The binder covers a surface of an N-acetyltransferase domain-containing protein from bacteria, where helices and loops present prolines, alanines and aromatic rings alongside polar and charged side chains.

Target sequence: MILETERLILRPWELTDAEYLFQYASHPAVGPIAGWSPHTSVKNSREIIENILSAPETYAVVLKELSHPVGSIGLKIGSASNKGIPDTEGEIGYWIGAPFWGQGLIPEASRKIMQHGFEDLGLQRLWCGYFDGNIKSKRVQEKCGFTYHHTANNVSCAIEGLLRTEHITCITRQEWERSH

Starting sequence of the 76-residue minibinder: MTPEEEARIYEFAGSLSKEQFAVLMKFLKNNGFGELEALLIAFEYLNNRGPEELDAFVEFAEKELEAEENDDDDQQ

Backbone model:
Amino acid sequence: MILETERLILRPWELTDAEYLFQYASHPAVGPIAGWSPHTSVKNSREIIENILSAPETYAVVLKELSHPVGSIGLKIGSASNKGIPDTEGEIGYWIGAPFWGQGLIPEASRKIMQHGFEDLGLQRLWCGYFDGNIKSKRVQEKCGFTYHHTANNVSCAIEGLLRTEHITCITRQEWERSH
Amino acid sequence: MTPEEEARIYEFAGSLSKEQFAVLMKFLKNNGFGELEALLIAFEYLNNRGPEELDAFVEFAEKELEAEENDDDDQQ
């Protein structure tokens, strides 16, 4: 599936994206804030494309102006999420390269993914989360209409031995339809 | 954590200027890491980088700290 916004193309990751993935995902701040380890090489990024980013409903965020990926966004439906949600619900996750922070690109991509999840996939609720202190991600979720649901403590992330506090937000299909 | 690993982490922390250390710790704490976790993350991902790359990351962190106070509608 290929989705389009004003500035973005959301498409499946391709192995030829590995160099751009590495360029942005190797930054020491990007992954750790979002709960995963920085990429260590182009080969490592290629392996991650093959084994992780190949998952259903996982998209490269391609900035039209540059014609290459600058981040990732996706839906984990049902058991693909680690949050114990039913198969009628999805969890949104995203990140964007540090040079592109603060330009409204993730809210733009998120609104398109939400539309796709509710209208094309028939999902009944979307979930998202932000780690405590991640003000940028909290703001994105608020702008997209997510509301606070609960806080989870001692959440494991991809960084071994690190536990975080995560604030979980959601939006129902009905709430989304009232504002769209 | 072994005594040897702990010693390496403290050696890394000691290699930072007071200003660099304060910026890194504040940045990481503002992104949800506790004090020990912030030190472990800084060590894990910055210990093996050259001084130019470390300086660039500290400068990045300073700019993000200055920007975090800005919560206007055009920030995203």
């Amino acid at each position: 599936m290929i989705l389009e916004t004003e500035r973005l193309i959301l498409r499946p990751w391709e192995l030829t994206d590995a160099e751009y993935l590495f360029q942005y995902a190797s930054h020491p701040a990007v992954g750790p804030i979002a709960g995963w380890s920085p990429h260590t090489s182009v080969k490592n990024s290629r392996e991650i494309i093959e084994n992780i980013l190949s998952a259903p409903e996982t998209y490269a965020v391609v900035l039209k102006e540059l014609s290459h990926p600058v981040g990732s966004i996706g839906l984990k439906i049902g058991s693909a999420s680690n949050k114990g949600i039913p198969d009628t619900e999805g969890e949104i996750g995203y990140w964007i390269g540090a040079p592109f922070w603060g330009q409204g690109l993730i809210p733009e991509a998120s609104r398109k993914i939400m539309q796709h999840g509710f209208e094309d996939l028939g999902l009944q609720r979307l979930w998202c989360g932000y780690f405590d202190g991640n003000i940028k991600s909290k703001r994105v979720q608020e702008k997209c209409g997510f509301t606070y649901h609960h806080t989870a403590n001692n959440v494991s992330c991809a960084i071994e031995g690190l536990l975080r506090t995560e604030h979980i937000t959601c939006i129902t299909r009905q709430e989304w339809e009232r504002s769209h | 954590m072994t005594p040897e690993e702990e010693a390496r982490i403290y050696e890394f922390a000691g290699s930072l200027s007071k200003e660099q250390f304060a910026v890194l710790m504040k940045f990481l704490k503002n992104n949800g890491f506790g004090e020990l976790e912030a030190l472990l993350i800084a060590f894990e991902y910055l210990n093996n980088r050259g001084p130019e790359e470390l300086d660039a990351f500290v400068e990045f962190a300073e700019k993000e700290l200055e920007a975090e106070e800005n919560d206007d509608d055009d920030q995203q």

All structures and binding outcomes here are computed, not measured. Each round makes replacements in the best design so far. Residues introduced by the word "target" belong to the target, and all others to the binder.

## Round 1

How does T2S+L28Y compare with the starting design in predicted affinity?

Result: It does better and is carried forward. In helix 2, L28 has no steady target contact, whereas Y28 hydrogen-bonds to the backbone of target P28. Position 2 makes no lasting contact either way, so tyrosine's reach and hydroxyl are the likelier explanation, though neither replacement is tested alone.

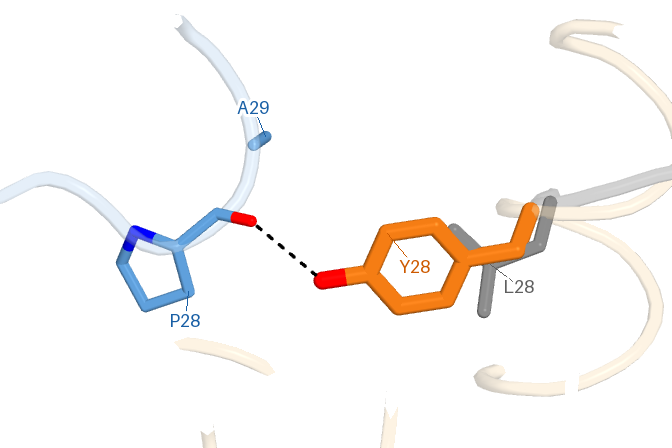
L28Y near target P28 and A29, with the old side chain gray, the new one orange and target residues blue. In every panel, a dashed line is a polar contact in that particular model; the description keeps to bonds found in a majority of the models.

## Round 2

Is E68Q expected to hurt binding?

Result: No, it is essentially neutral, and E68 stays. Glutamine gives up a salt bridge from helix 4 to target K136. That bridge may be dispensable because E64 can pair with the same lysine.

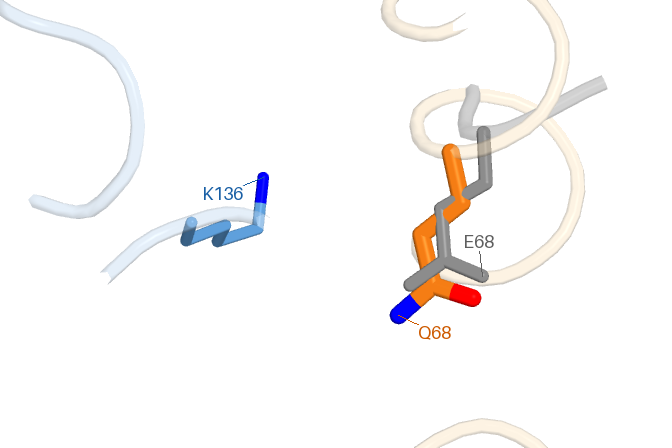
E68Q near target K136.

## Round 3

Is predicted binding preserved with R49F+Q75G?

Result: It is preserved and improved, and both are kept. In helix 3, R49 hydrogen-bonds to the backbone of target S26 and rests on target P28. F49 instead lies against target F22 and S26, where an aromatic neighbour plausibly suits its ring. In the tail, G75 drops the contact of Q75 with target K136. I41 also moves from target I159 to P32, while Y45 leaves target P32 and S37, so the gain has no clear single source.

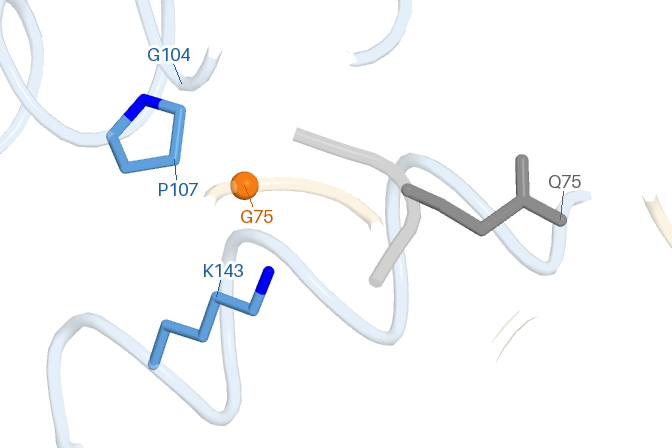
Q75G near target G104, P107 and K143, with the old binder laid onto the new pose.

## Round 4

What binding outcome should we expect from F43Y?

Result: It is likely comparable to the best design so far, and is not adopted. Neither ring at this helix 3 position steadily touches the target, leaving the added hydroxyl without an interface partner.

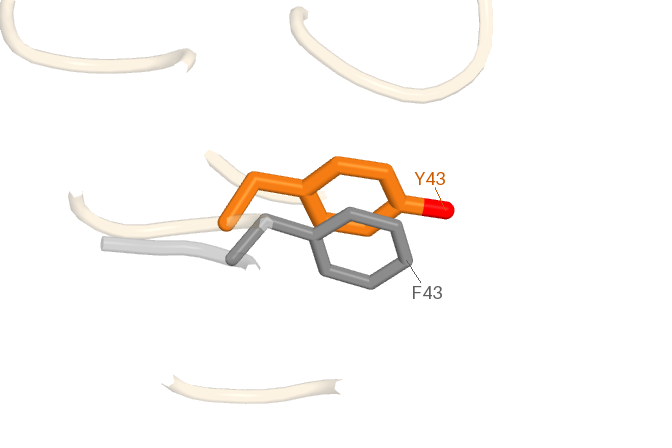
F43Y, with no target residue close enough to draw.

## Round 5

Does N30H+F33R+E64M compromise modelled recognition of the target?

Result: Yes, severely, and the set is discarded. The variant cannot be placed reliably, so only the old contacts offer clues. N30 merely grazes target G133, but loop residue F33 nestles among target P32, I33, L162 and R164, and E64 meets target W101 and K136. Putting arginine in a largely nonpolar patch beside another arginine could be costly, as could losing the salt bridge from E64.

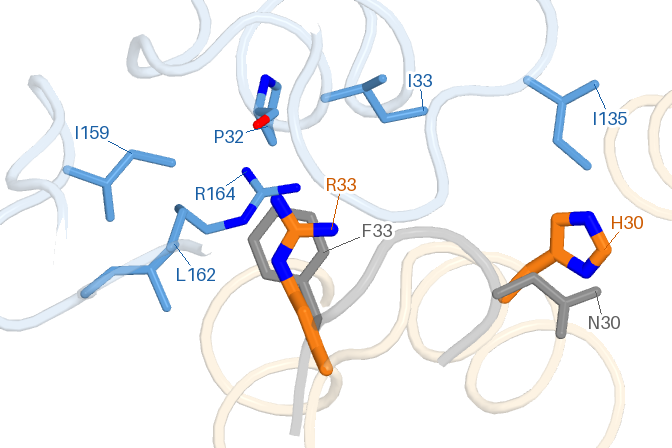
F33R and N30H laid onto the earlier pose, near target P32, I33, L162 and R164.

## Round 6

How does F49W+D72W+Q76T compare with the best design so far in predicted affinity?

Result: It falls short and is dropped. W49 sits on target P28 instead of target F22 and S26, the binder shifts, and Y45 engages target P32, S37 and P38. In the tail, W72 loses a faint contact with target R139, and T76 only brushes target K143. Tryptophan may be too bulky for the site F49 occupies, but its effect is not isolated.

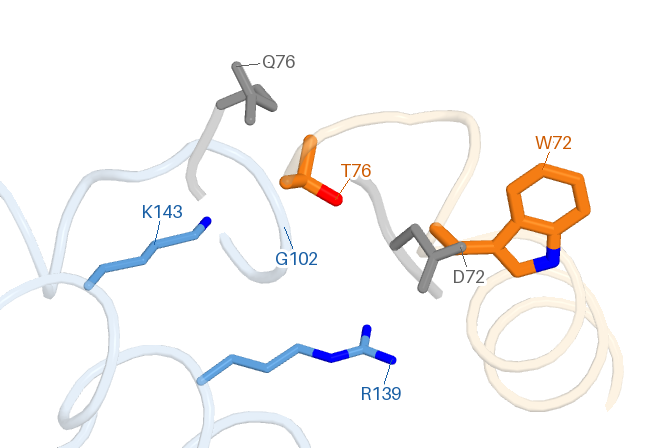
Q76T and D72W near target G102, R139 and K143.

## Round 7

Would N30D+I41T+F49E hurt predicted binding?

Result: Yes, it suffers greatly, and none is kept. Position 30 still skims target G133, and the smaller, more polar T41 meets target I159 rather than P32. E49 loses the packing against target F22 and S26. Less hydrophobic surface on helix 3 is a plausible cause, despite new contacts from Y45.

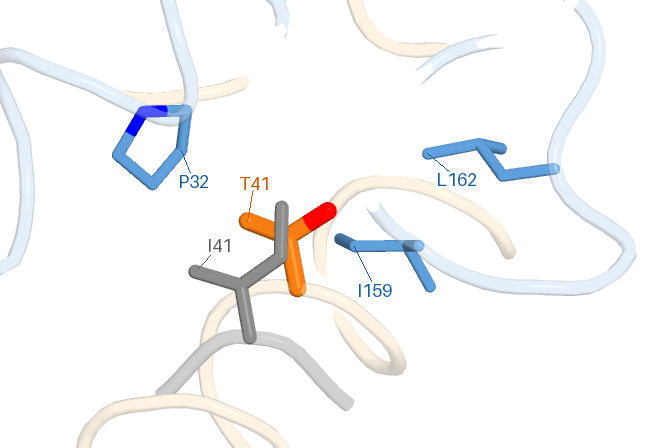
I41T near target P32, I159 and L162, with the old binder overlaid on the new pose.

## Round 8

Does E64F preserve computed binding?

Result: No, it is reduced, so E64 remains. Both side chains reach from helix 4 to target W101 and K136, but only glutamate forms a salt bridge with the lysine. This single replacement suggests that ring packing cannot make up for the charge pair.

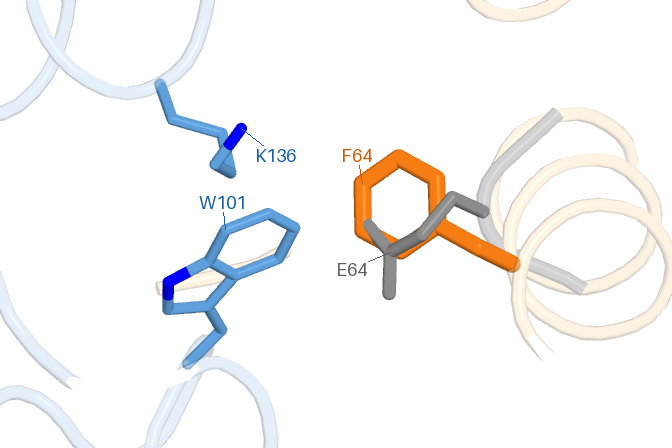
E64F near target W101 and K136.

## Round 9

What is the expected effect of N48R+L65V on binding?

Result: It is likely impaired, and the pair is set aside. In helix 3, N48 grazes target T40, while R48 finds no steady partner. Position 65 in helix 4 has none before or after. Elsewhere, F49 leaves target F22 and S26, which may outweigh contacts gained by F27, Y45 and L46. The replaced residues' own contacts explain little.

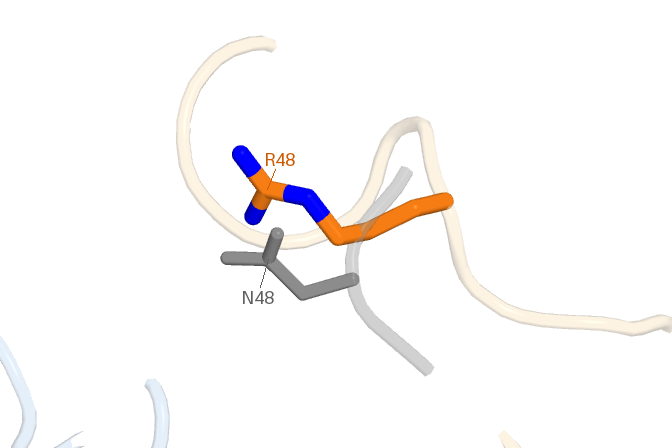
N48R, with the old binder laid onto the new pose and no target residue near enough to draw.

## Round 10

Does F27L compromise predicted recognition?

Result: Yes, badly, and F27 stays. Its ring extends from helix 2 onto target A29 and I33, whereas leucine scarcely reaches target A29. F49 also loses its hold on target F22 and S26. Hydrophobicity alone seems insufficient at position 27, where the ring's size and flat shape probably matter.

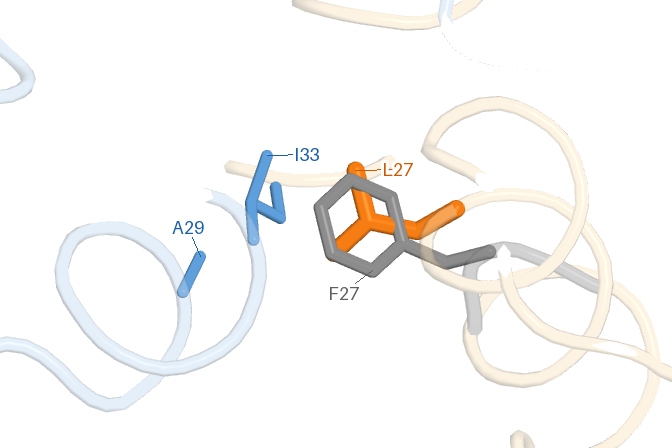
F27L near target A29 and I33.

## Round 11

How does the modelled affinity of F33T+D74I compare with that of the best design so far?

Result: It is lower, and neither is retained. Small, polar T33 keeps only glancing contact with target P32 and R164, and I74 loses the light touch of D74 on target G102 and R139. The binder shifts: E37 gains a salt bridge to target R164, but N31 loses its backbone hydrogen bond there and F27 leaves target I33. Poorer packing around position 33 may be responsible.

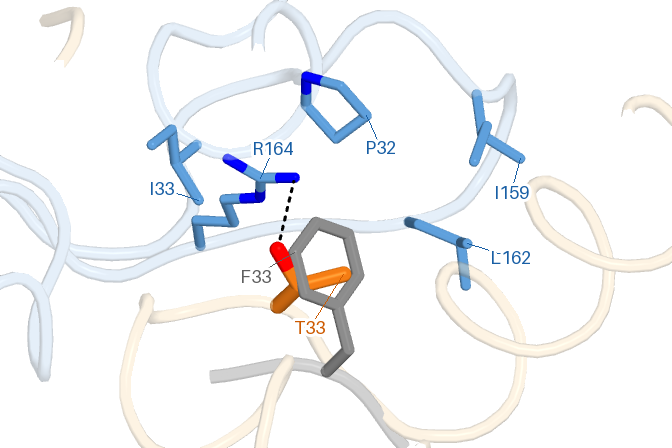
F33T near target P32, I33, L162 and R164.

## Round 12

Is L24I+F33L+N48R predicted to hurt binding?

Result: No, it actually helps, and all three go forward. Position 24 in helix 2 stays out of steady contact. L33 covers less than phenylalanine but still presses on target P32. R48 now lies against target T40 and hydrogen-bonds to its backbone. Since R48 misses this contact in round 9, its value appears to depend on the accompanying replacements.

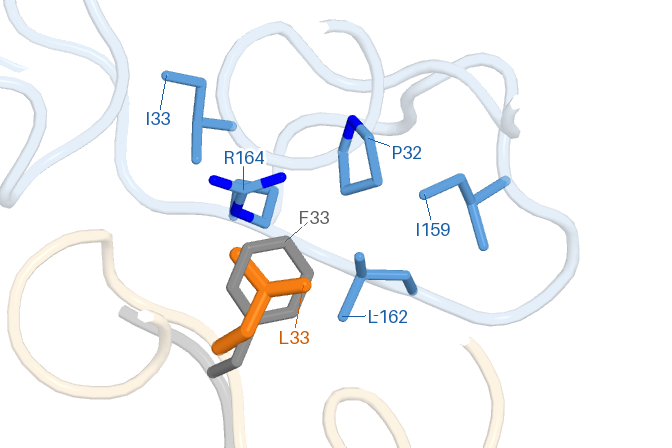
F33L near target P32, I33, L162 and R164.

## Round 13

Is modelled binding maintained with G32K?

Result: It is maintained and improved, so K32 is kept. The loop glycine, lacking a side chain, only skirts target D132 and R164. Lysine reaches target D132 and forms a salt bridge, which probably outweighs the one lost between D71 and target R139.

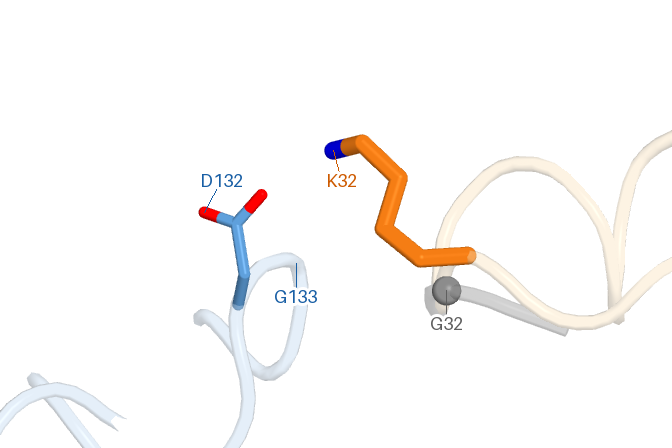
G32K near target D132 and G133.

## Round 14

What should we expect E37K+D74V to do to binding?

Result: It likely impairs it, and the pair is not taken up. In helix 3, K37 trades a slight contact with target L162 for a hydrogen bond to the backbone of target E160. V74 settles against target I33, W101, K136 and S137, whereas D74 makes only fleeting contacts. The binder shifts, and these apparent gains do not explain the decline.

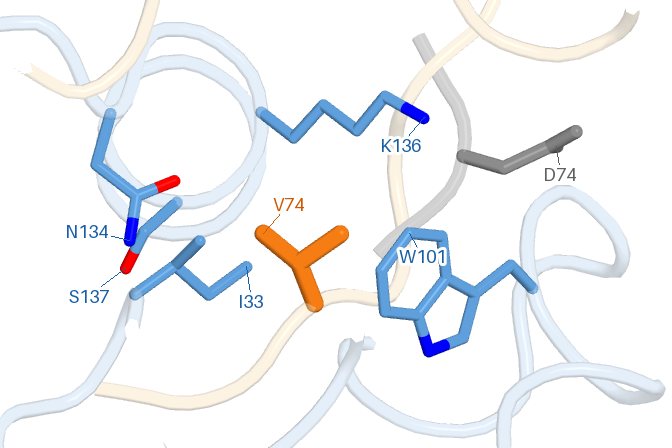
D74V near target I33, W101, K136 and S137, with the old binder overlaid on the new pose.

## Round 15

Does D73V compromise computed recognition?

Result: Yes, by a wide margin, so D73 stays. This tail aspartate lies against target R139 and K143, forming a salt bridge with the latter. Valine only brushes target K136 and R139, and R48 also loses target T40. These basic target residues appear to favor an acidic partner.

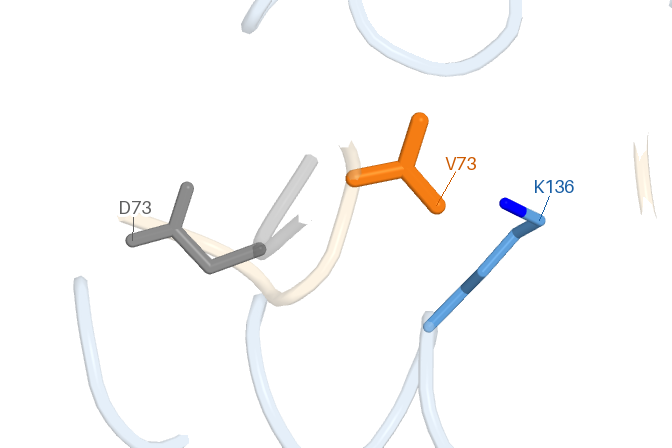
D73V near target K136, with the old binder laid onto the new pose.

## Round 16

Where does F27L+N31I stand against the best design so far in predicted affinity?

Result: It falls far short and is discarded. In helix 2, I31 keeps the contact with target I33 and the backbone hydrogen bond to target R164, and adds target P32. However, L27 loses target A29 and I33, and L33 leaves target P32. Round 10 suggests that the missing ring could suffice to explain this.

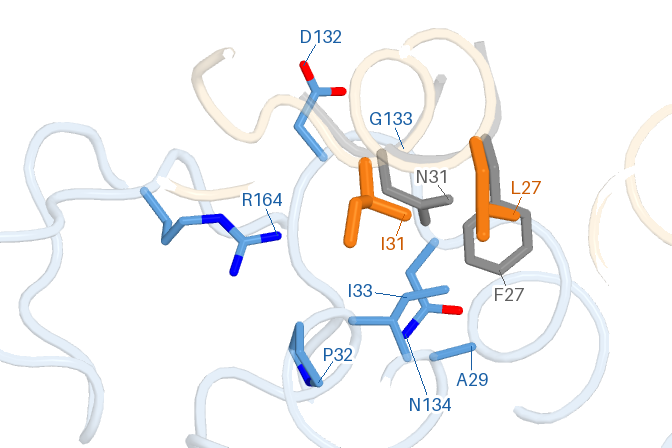
N31I and F27L near target A29, P32, I33 and R164.

## Round 17

Would F27D+R48G+E64H hurt modelled binding?

Result: Yes, it suffers heavily, and the set is rejected. No dependable bound arrangement emerges. The replacements remove the ring lying on target A29 and I33, the arginine meeting target F22 and T40, and the acid paired with target K136. Each loss could contribute.

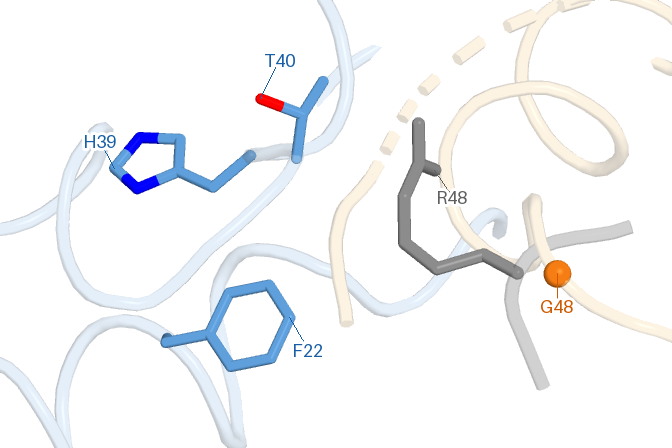
R48G laid onto the earlier pose, near target F22, H39 and T40.

## What the predictions favor

The best design overall comes from round 13 and carries T2S+L24I+L28Y+G32K+F33L+N48R+R49F+Q75G. Its predicted binding is far better than the starting design's, and its interface is modelled with confidence.

Final sequence: MSPEEEARIYEFAGSLSKEQFAVIMKFYKNNKLGELEALLIAFEYLNRFGPEELDAFVEFAEKELEAEENDDDDGQ

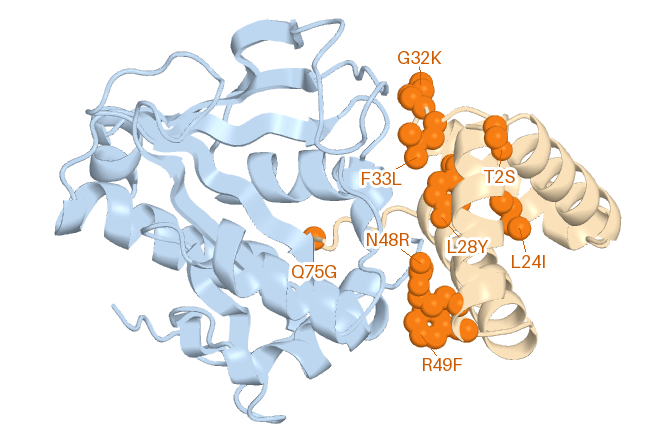
The final complex, with the target pale blue, the binder pale orange and side chains that differ from the start as orange spheres.

The predictions favor a nonpolar centre, with phenylalanine at position 27 on target A29 and I33, and a sizeable hydrophobic residue, such as leucine, at 33 on target P32. F49 appears to suit target F22 and S26. I41, Y45, F57 and F60 extend the packing over target H27, P28, A29, P32, A98 and W101, though none is tested alone.

Around this centre, they favor complementary charges: K32 for target D132, E64 for target K136 and D73 for target K143. Y28 and R48 add hydrogen bonds to the target's backbone, with support only from combined replacements.

They disfavor shrinking F27, even to leucine, and exchanging the acids at 64 or 73 for hydrophobic residues. Less certainly, they also argue against arginine or threonine at 33 and tryptophan or glutamate at 49.